User: Here are a target and an 84-residue minibinder designed against it.

The target, a GCN5-related N-acetyltransferase from Actinomycetes: MSFSLRPAGPQDIDFLTDMLVEASDWQGVKSGGLPQQDRRVTVLADPKVAGYIDGWLRDGDAGVVAVDSEHRPIGASWTRLFTKDAPAFGFVSPEVPELAIGIVKSWRGKGIGRRLLREVVTMTGLAGYDRLSLSVDVDNPAKQLYASEGFEVIETRPTAVTMLKTL

The starting binder: MRIRRFRWFNFNFLVRDESDNSKTIYIRYRGRKQSDERREELIRVLMRWLGFDDDDDVDVEVEVVSDDDDGDNGEYEFVVRLRR

Structure prediction before any mutation:
């Protein structure tokens, strides 16, 4: 296994946007088999989805990028603070960062998601935050990953849940 | 010699590559004082980000530069020297 983690910077906005698309359209149903450029446009047409990345790297943002042995990006995890007036899907409060994770499709199933999750959880706790939230579709296998890493369901919606971890 | 700067929430890091085998990390942060255990955890994270794996025989030296403890609003600075 040959990947490593590094902090995400402002230069990573295009890759993180691609990872947001992978996370948001994890089953591929929103895109209907469209080319990658059209898939990105379709998924990001939802302002609540776009809100996870717009203006990266603004105050309160933090992230981690996984890279292969040739330093090519293969996955990312990041957090953002939201407000009551412009909440994200897993919003709890303005003091609770909300997490997103995306992995390049060909790199899934190799433990990268757990490593990205653990790294961002560790660093968010070291930064002094008490809690970390996320939204995940009820059918998404990632729900099991989050549960195994100590996230608990705190809100159920028709197709998704909000999960929360105490840090 | 390469110098990298990055930020993670309330942490500011400056990394100086002294050689292929040694790095100096300058760390400044605001907030609650980190315990020794949390500081060690932070250093392990930074080592992974800088390409030191678990099998590396790395000498780690920590120097506390300032420790202005003020509860939730303290200011801290320390230096980590890594040598492979």
């Amino acid at each position: 296994m040959s990947f490593s983690l590094r902090p995400a910077g402002p230069q990573d906005i295009d890759f993180l946007t691609d990872m947001l698309v992978e996370a948001s359209d994890w089953q591929g149903v929103k895109s209907g088999g469209l080319p990658q450029q059209d898939r990105r446009v379709t998924v990001l047409a939802d302002p609540k989805v776009a809100g996870y990345i717009d203006g990266w790297l603004r105050d309160g943002d933090a992230g981690v990028v996984a890279v292969d042995s040739e330093h090519r990006p293969i996955g990312a995890s990041w957090t953002r603070l939201f407000t009551k007036d412009a909440p994200a899907f897993g919003f709890v409060s303005p003091e609770v960062p909300e997490l997103a994770i995306g992995i390049v499709k060909s790199w899934r199933g190799k433990g990268i998601g757990r490593r990205l999750l653990r790294e961002v959880v560790t660093m968010t706790g070291l930064a002094g935050y008490d809690r970390l939230s996320l939204s995940v579709d009820v059918d998404n296998p990632a729900k099991q990953l989050y549960a195994s890493e100590g996230f608990e369901v705190i809100e159920t919606r028709p197709t998704a849940v909000t999960m929360l971890k105490t840090l | 010699m390469r110098i990298r700067r990055f930020r993670w929430f309330n942490f500011n890091f400056l990394v100086r590559d002294e050689s292929d085998n040694s790095k100096t990390i300058y760390i400044r942060y605001r907030g609650r004082k980190q315990s020794d255990e949390r500081r060690e955890e932070l250093i392990r994270v930074l080592m992974r980000w800088l390409g030191f794996d678990d099998d590396d025989d790395v000498d780690v030296e920590v120097e506390v530069v300032s420790d202005d403890d003020d509860g939730d609003n303290g200011e801290y600075e320390f230096v980590v020297r890594l040598r492979r």

Where does the binder sit?

Expert: It covers a helical stretch of the target that includes Glu119, Thr122, Met123, Leu126 and Ala127. Alongside lie the target's strand residues Leu5, Arg6, Pro7, Ala62 and Val64, and loop residues such as Gly60, Asp61 and Tyr129. The binder meets this surface with its first two strands, the loop between them, and its first helix. All structures and binding effects here are predictions from modelled interfaces, not measurements.

User: The binder's Leu42, in that helix, rests against the target's Met123 and Leu126. What does L42Y do?

Expert: Predicted binding is reduced. Tyr42 only grazes Leu126 and loses Met123, and contacts shift along the binder's first two strands. A rigid ring with a polar tip probably fits this nonpolar spot less well than leucine. The starting design stays.

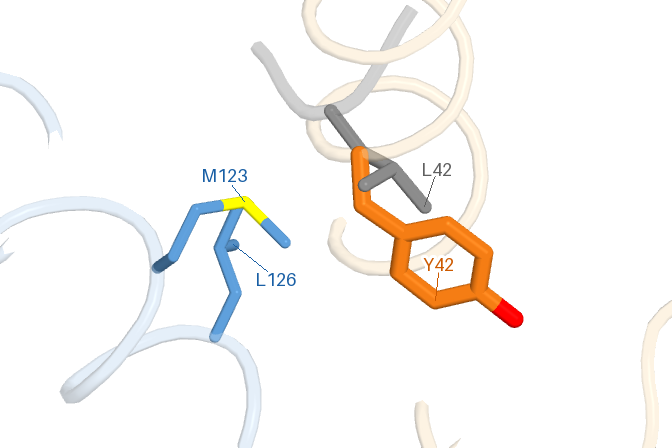
L42Y near the target's Met123 and Leu126, with the old side chain in gray, the new one in orange and target residues in blue. Here and below, any dashes link polar atoms that lie close in one sampled model; some don't hold up in repeat predictions, and the text doesn't count them.

User: Arg7, on the binder's first strand, forms a salt bridge with the target's Asp59. What if R7E reverses its charge?

Expert: Predicted binding is essentially unchanged. Glu7 has no lasting contact with the target, so the salt bridge seems to contribute little, as is common for charge pairs exposed to water. Arg7 is kept.

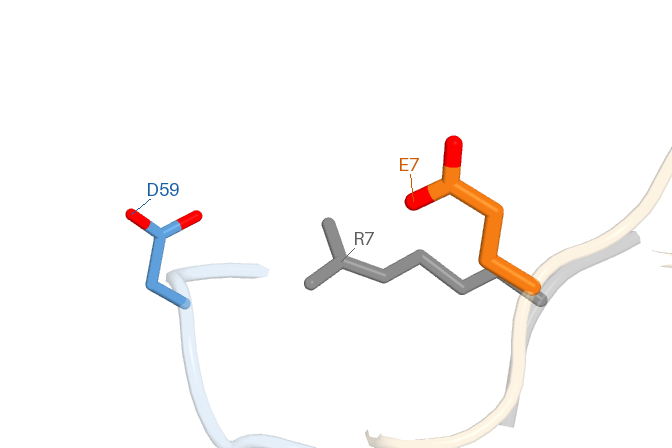
R7E, shown with the target's Asp59.

User: The binder's helix residue Trp49 lies against the target's Arg6, Pro7 and Met123 and hydrogen-bonds to Glu119. How does W49E fare?

Expert: It is computed to be strongly unfavorable, and it is dropped. The binder no longer has a reliable placement, so no new contacts can be described. Losing a broad nonpolar surface and putting a negative charge near Glu119 could both be to blame.

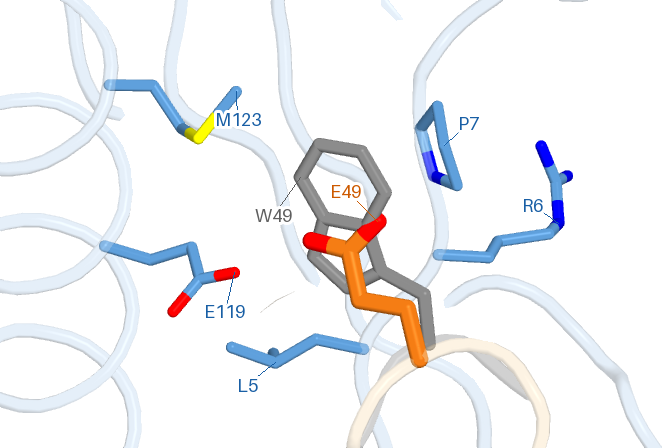
W49E amid the target's Leu5, Arg6, Pro7, Glu119 and Met123.

User: Take F9S, E41S, R48K and W49I together. The binder's loop residue Phe9 touches the target's Gly60, Ala62, Thr124, Ala127 and Tyr129. Glu41 meets Thr122, Arg48 pairs with Glu119 close to the target's Arg115, and Trp49 sits as before.

Expert: Predicted binding is greatly reduced, again with no dependable model of the complex. Removing two well-packed aromatic rings is a plausible cause, but the four mutations cannot be judged separately. None is kept.

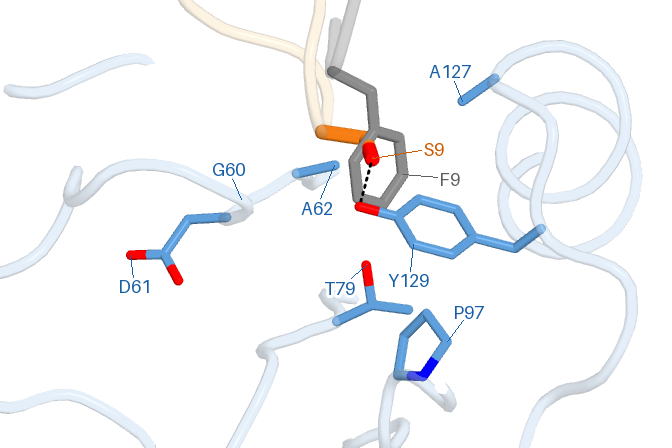
F9S with the target's Gly60, Asp61, Ala62, Thr79, Pro97, Ala127 and Tyr129.

User: Arg38, in the binder's helix, hydrogen-bonds to the backbone of the target's Gly125 and leans on Leu126. What about R38Q?

Expert: This mutation is computed to be favorable, and the mutant becomes the best design so far. Gln38 keeps the Leu126 contact but gives up the hydrogen bond. The contacts don't explain the gain, though a shorter, neutral side chain may be easier to accommodate beside leucine.

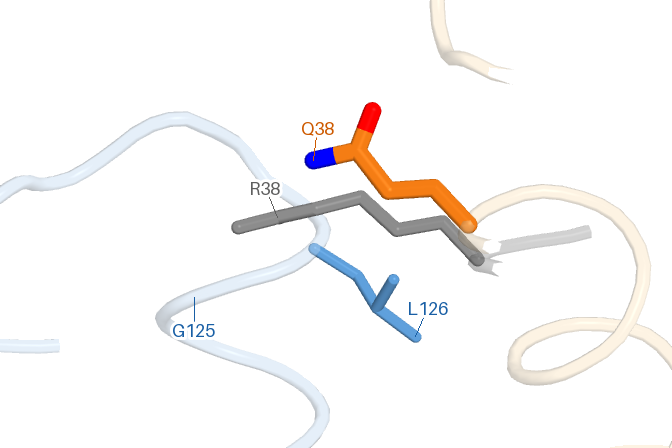
R38Q beside the target's Gly125 and Leu126.

User: On that design, consider R7F, Q34K, E41K and R48L. Here the binder's Arg7 and loop residue Gln34 hydrogen-bond to the backbones of the target's Leu57 and Leu126, respectively. Glu41 touches Thr122 and Leu126, and Arg48 still pairs with Glu119.

Expert: The combination reduces predicted binding and is set aside. Lys34 preserves the backbone bond, but Phe7 makes no stable contact, Lys41 retains only Leu126, and Leu48 merely brushes Leu5 and Glu119. Losing the salt bridge to Glu119 may matter, although this mutant cannot isolate it.

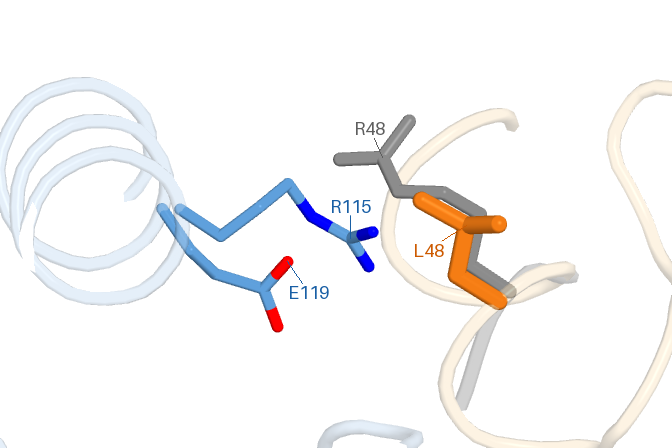
R48L near the target's Arg115 and Glu119.

User: Trp8, on the binder's first strand, contacts the target's Ala62, Gly63, Val64, Val120 and Met123, and hydrogen-bonds to the Met123 backbone. What happens with W8F?

Expert: Predicted binding is improved, making this the best design so far. Phe8 loses Val120 and the hydrogen bond but keeps the other contacts. The binder's Phe9 gains a backbone-to-backbone hydrogen bond with the target's Asp61 and reaches Thr79, while its Phe11 picks up Met123. The smaller ring may let the neighboring residues settle closer.

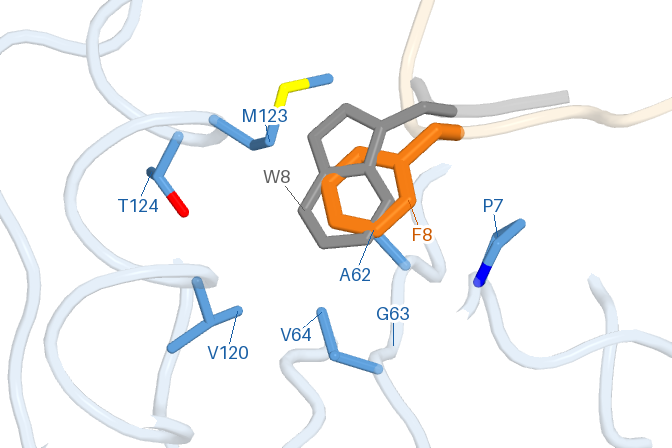
W8F among the target's Pro7, Ala62, Gly63, Val64, Val120, Met123 and Thr124.

User: The binder's Leu42 still touches the target's Met123 and Leu126. How does L42F compare with the best design so far?

Expert: It is computed to be unfavorable, so leucine stays. Phe42 touches the same residues, but the binder's Asn10 loses its packing and backbone hydrogen bond with the target's Ala127, and Phe11 loses Met123. Since tyrosine also fared worse, ring bulk is a likelier problem than the hydroxyl alone.

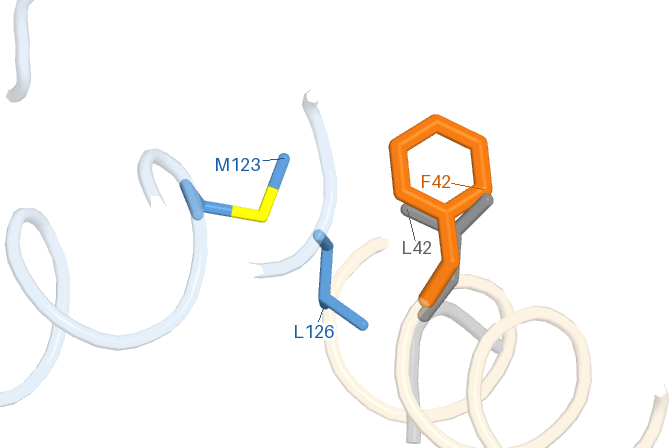
L42F against the target's Met123 and Leu126.

User: What about F6W, R32K, L42W and R48Y? The binder's strand residue Phe6 rests on the target's Pro7, and its loop residue Arg32 forms a salt bridge with Asp130. Leu42 meets Met123 and Leu126, and Arg48 pairs with Glu119.

Expert: Predicted binding is sharply reduced, and the set is discarded. Trp6 and Trp42 keep the old partners, but Lys32 loses its salt bridge. Tyr48 leaves Glu119 to lie against the target's Leu5 and hydrogen-bond to its backbone. The binder's Phe8 loses Val64, and Asn10 again loses Ala127. This fits crowding at position 42, though the other mutations may share the blame.

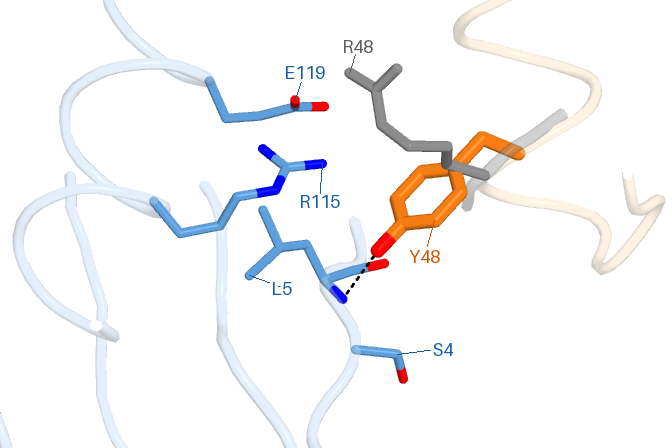
R48Y with the target's Ser4, Leu5, Arg115 and Glu119.

User: Another mutant combines F8M, F9I, E41A and V45Y. The binder's Phe8 covers the target's Ala62, Gly63, Val64 and Met123. Phe9 bonds to the Asp61 backbone and touches Ala62, Thr79, Pro97, Thr124, Ala127 and Tyr129. In the helix, Glu41 meets Thr122 and Leu126, and Val45 meets Met123.

Expert: Together they are computed to be highly unfavorable, and none is carried forward. Met8 leaves the target's strand for Met123, Leu126 and Ala127. Ile9 adds a backbone bond with Gly60 but loses Ala62, Thr79 and Pro97. Ala41 scarcely reaches Leu126, and the binder's Phe11 loses Met123 and Leu126. Tyr45 hydrogen-bonds to Glu119 and spreads over Thr122, Met123 and Leu126. The new contacts apparently cannot make up for the disrupted aromatic packing, but no single cause is established.

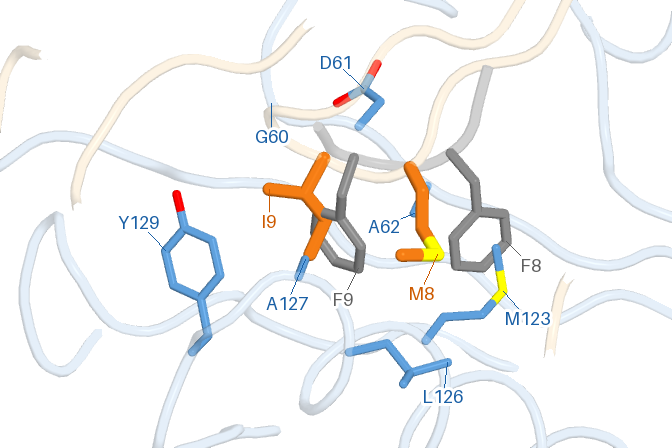
F9I and F8M with the target's Gly60, Asp61, Ala62, Met123, Leu126, Ala127 and Tyr129.

User: And E41Q alone, where the binder's glutamate lies against the target's Thr122 and Leu126?

Expert: There is no real change in predicted binding, and Glu41 remains. Gln41 touches the same residues, although the binder's Phe9 loses Thr79 and its backbone bond to Asp61. The negative charge seems dispensable here.

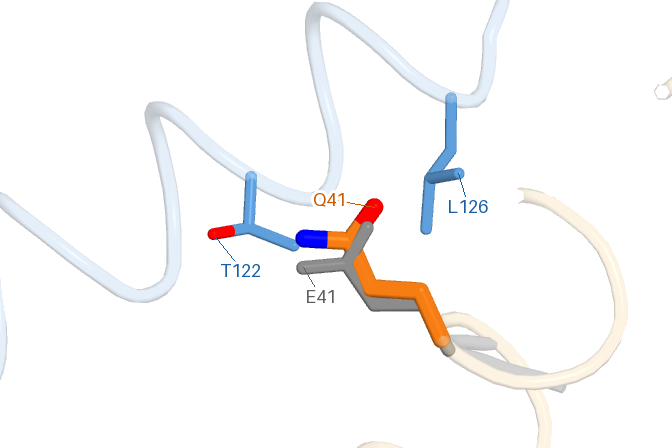
E41Q beside the target's Thr122 and Leu126.

User: Consider D17E, V45L, W49F and Y76F. The binder's strand residues Asp17 and Tyr76 make no consistent target contact. Val45 touches the target's Met123, and Trp49 touches Arg6, Pro7 and Met123 while hydrogen-bonding to Glu119.

Expert: This set improves predicted binding, and all four mutations enter the best design so far. Leu45 reaches Glu119 as well as Met123. Phe49 gives up those two residues and lies on Leu5, Arg6, Pro7 and Val64. Glu17 and Phe76 stay off the interface. Elsewhere in the binder, Phe9 gains Met123, Phe8 loses Gly63 and Val64, and Arg7 loses its salt bridge to Asp59. The helix residues may now share the surface better, with leucine on the target's helix and phenylalanine on its strands, but neither was tested alone.

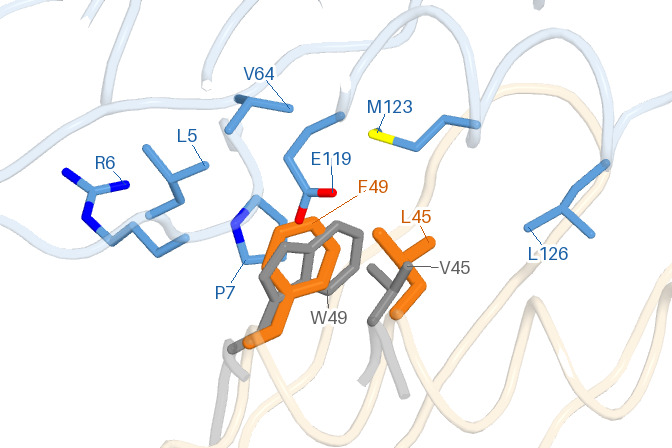
W49F and V45L with the target's Leu5, Arg6, Pro7, Val64, Glu119, Met123 and Leu126.

User: Phe11, on the binder's second strand, covers the target's Leu126 and Ala127. What does F11I do?

Expert: The swap is computed to be unfavorable and is not kept. Ile11 holds Leu126 but loses Ala127, while the binder's Gln34 gains a hydrogen bond to the Leu126 backbone. The shorter, branched side chain probably cannot span the surface that the ring covers.

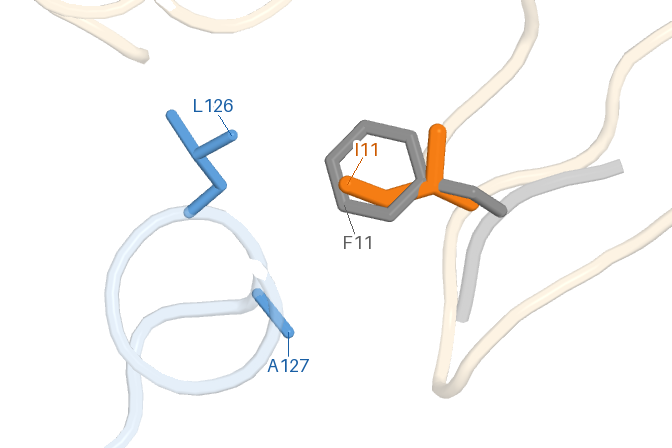
F11I near the target's Leu126 and Ala127.

User: The binder's helix residue Ile43 has no persistent contact with the target. How about I43V?

Expert: Predicted binding is about the same, so Ile43 stays. Val43 also makes no stable contact, which likely explains why trimming it matters little. The binder's Gln34 again bonds to the target's Leu126 backbone, without evident benefit.

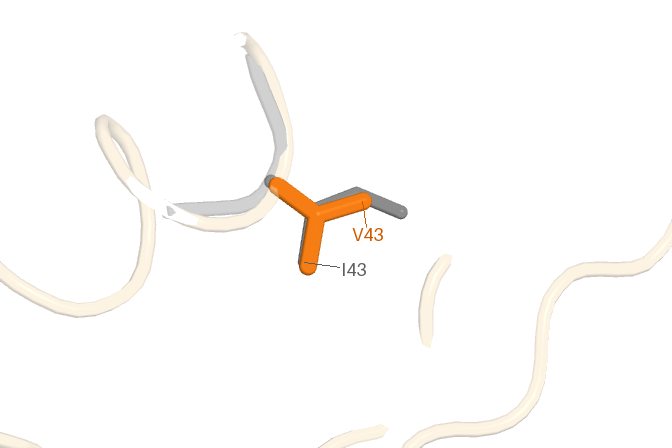
I43V, with no target residue near enough to be drawn.

User: Tyr29, on the binder's third strand, also lacks a regular target contact. What comes of Y29K?

Expert: It is computed to be roughly neutral and is not adopted. Lys29 just skims the target's Leu126, presumably too lightly to matter.

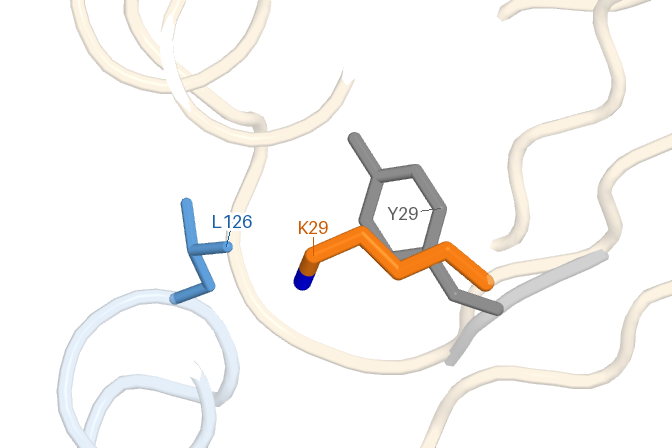
Y29K with the target's Leu126.

User: Which design is best overall?

Expert: The one carrying W8F, D17E, R38Q, V45L, W49F and Y76F. Its predicted binding is greatly improved over the start, and its interface is modelled with confidence.

Its sequence is: MRIRRFRFFNFNFLVREESDNSKTIYIRYRGRKQSDEQREELIRLLMRFLGFDDDDDVDVEVEVVSDDDDGDNGEFEFVVRLRR

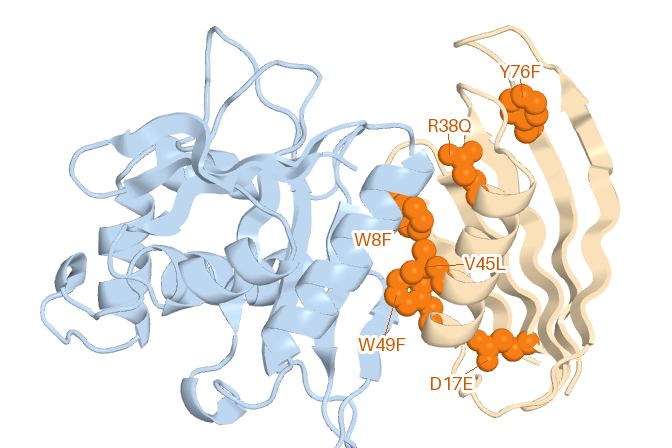
The whole final complex, with the target in pale blue, the binder in pale orange and the side chains that differ from the start as orange spheres.

User: What does this target want from a binder?

Expert: The predictions favor close nonpolar packing around the target's Met123, Leu126 and Ala127 and on the neighboring strands. On the binder, phenylalanine is preferred to tryptophan at position 8, against Ala62 and Met123, and to isoleucine at 11, over Leu126 and Ala127. Phe9 reaches widely, from Gly60 and Ala62 to Tyr129, and bonds to the Asp61 backbone, though it was only ever replaced alongside other mutations.

In the binder's helix, the predictions favor glutamine over arginine at 38 and leucine at 42. Leu45 on the target's Met123, Phe49 on Pro7 and Val64, and Arg48 paired with Glu119 also belong to the best arrangement, on evidence from combined mutations only. Positions 7, 29, 41 and 43 tolerate the single changes tried, and an extra hydrogen bond is no guarantee of better predicted binding. The predictions argue against aromatic rings at 42, glutamate at 49, and stripping rings from the cluster at 8, 9 and 11.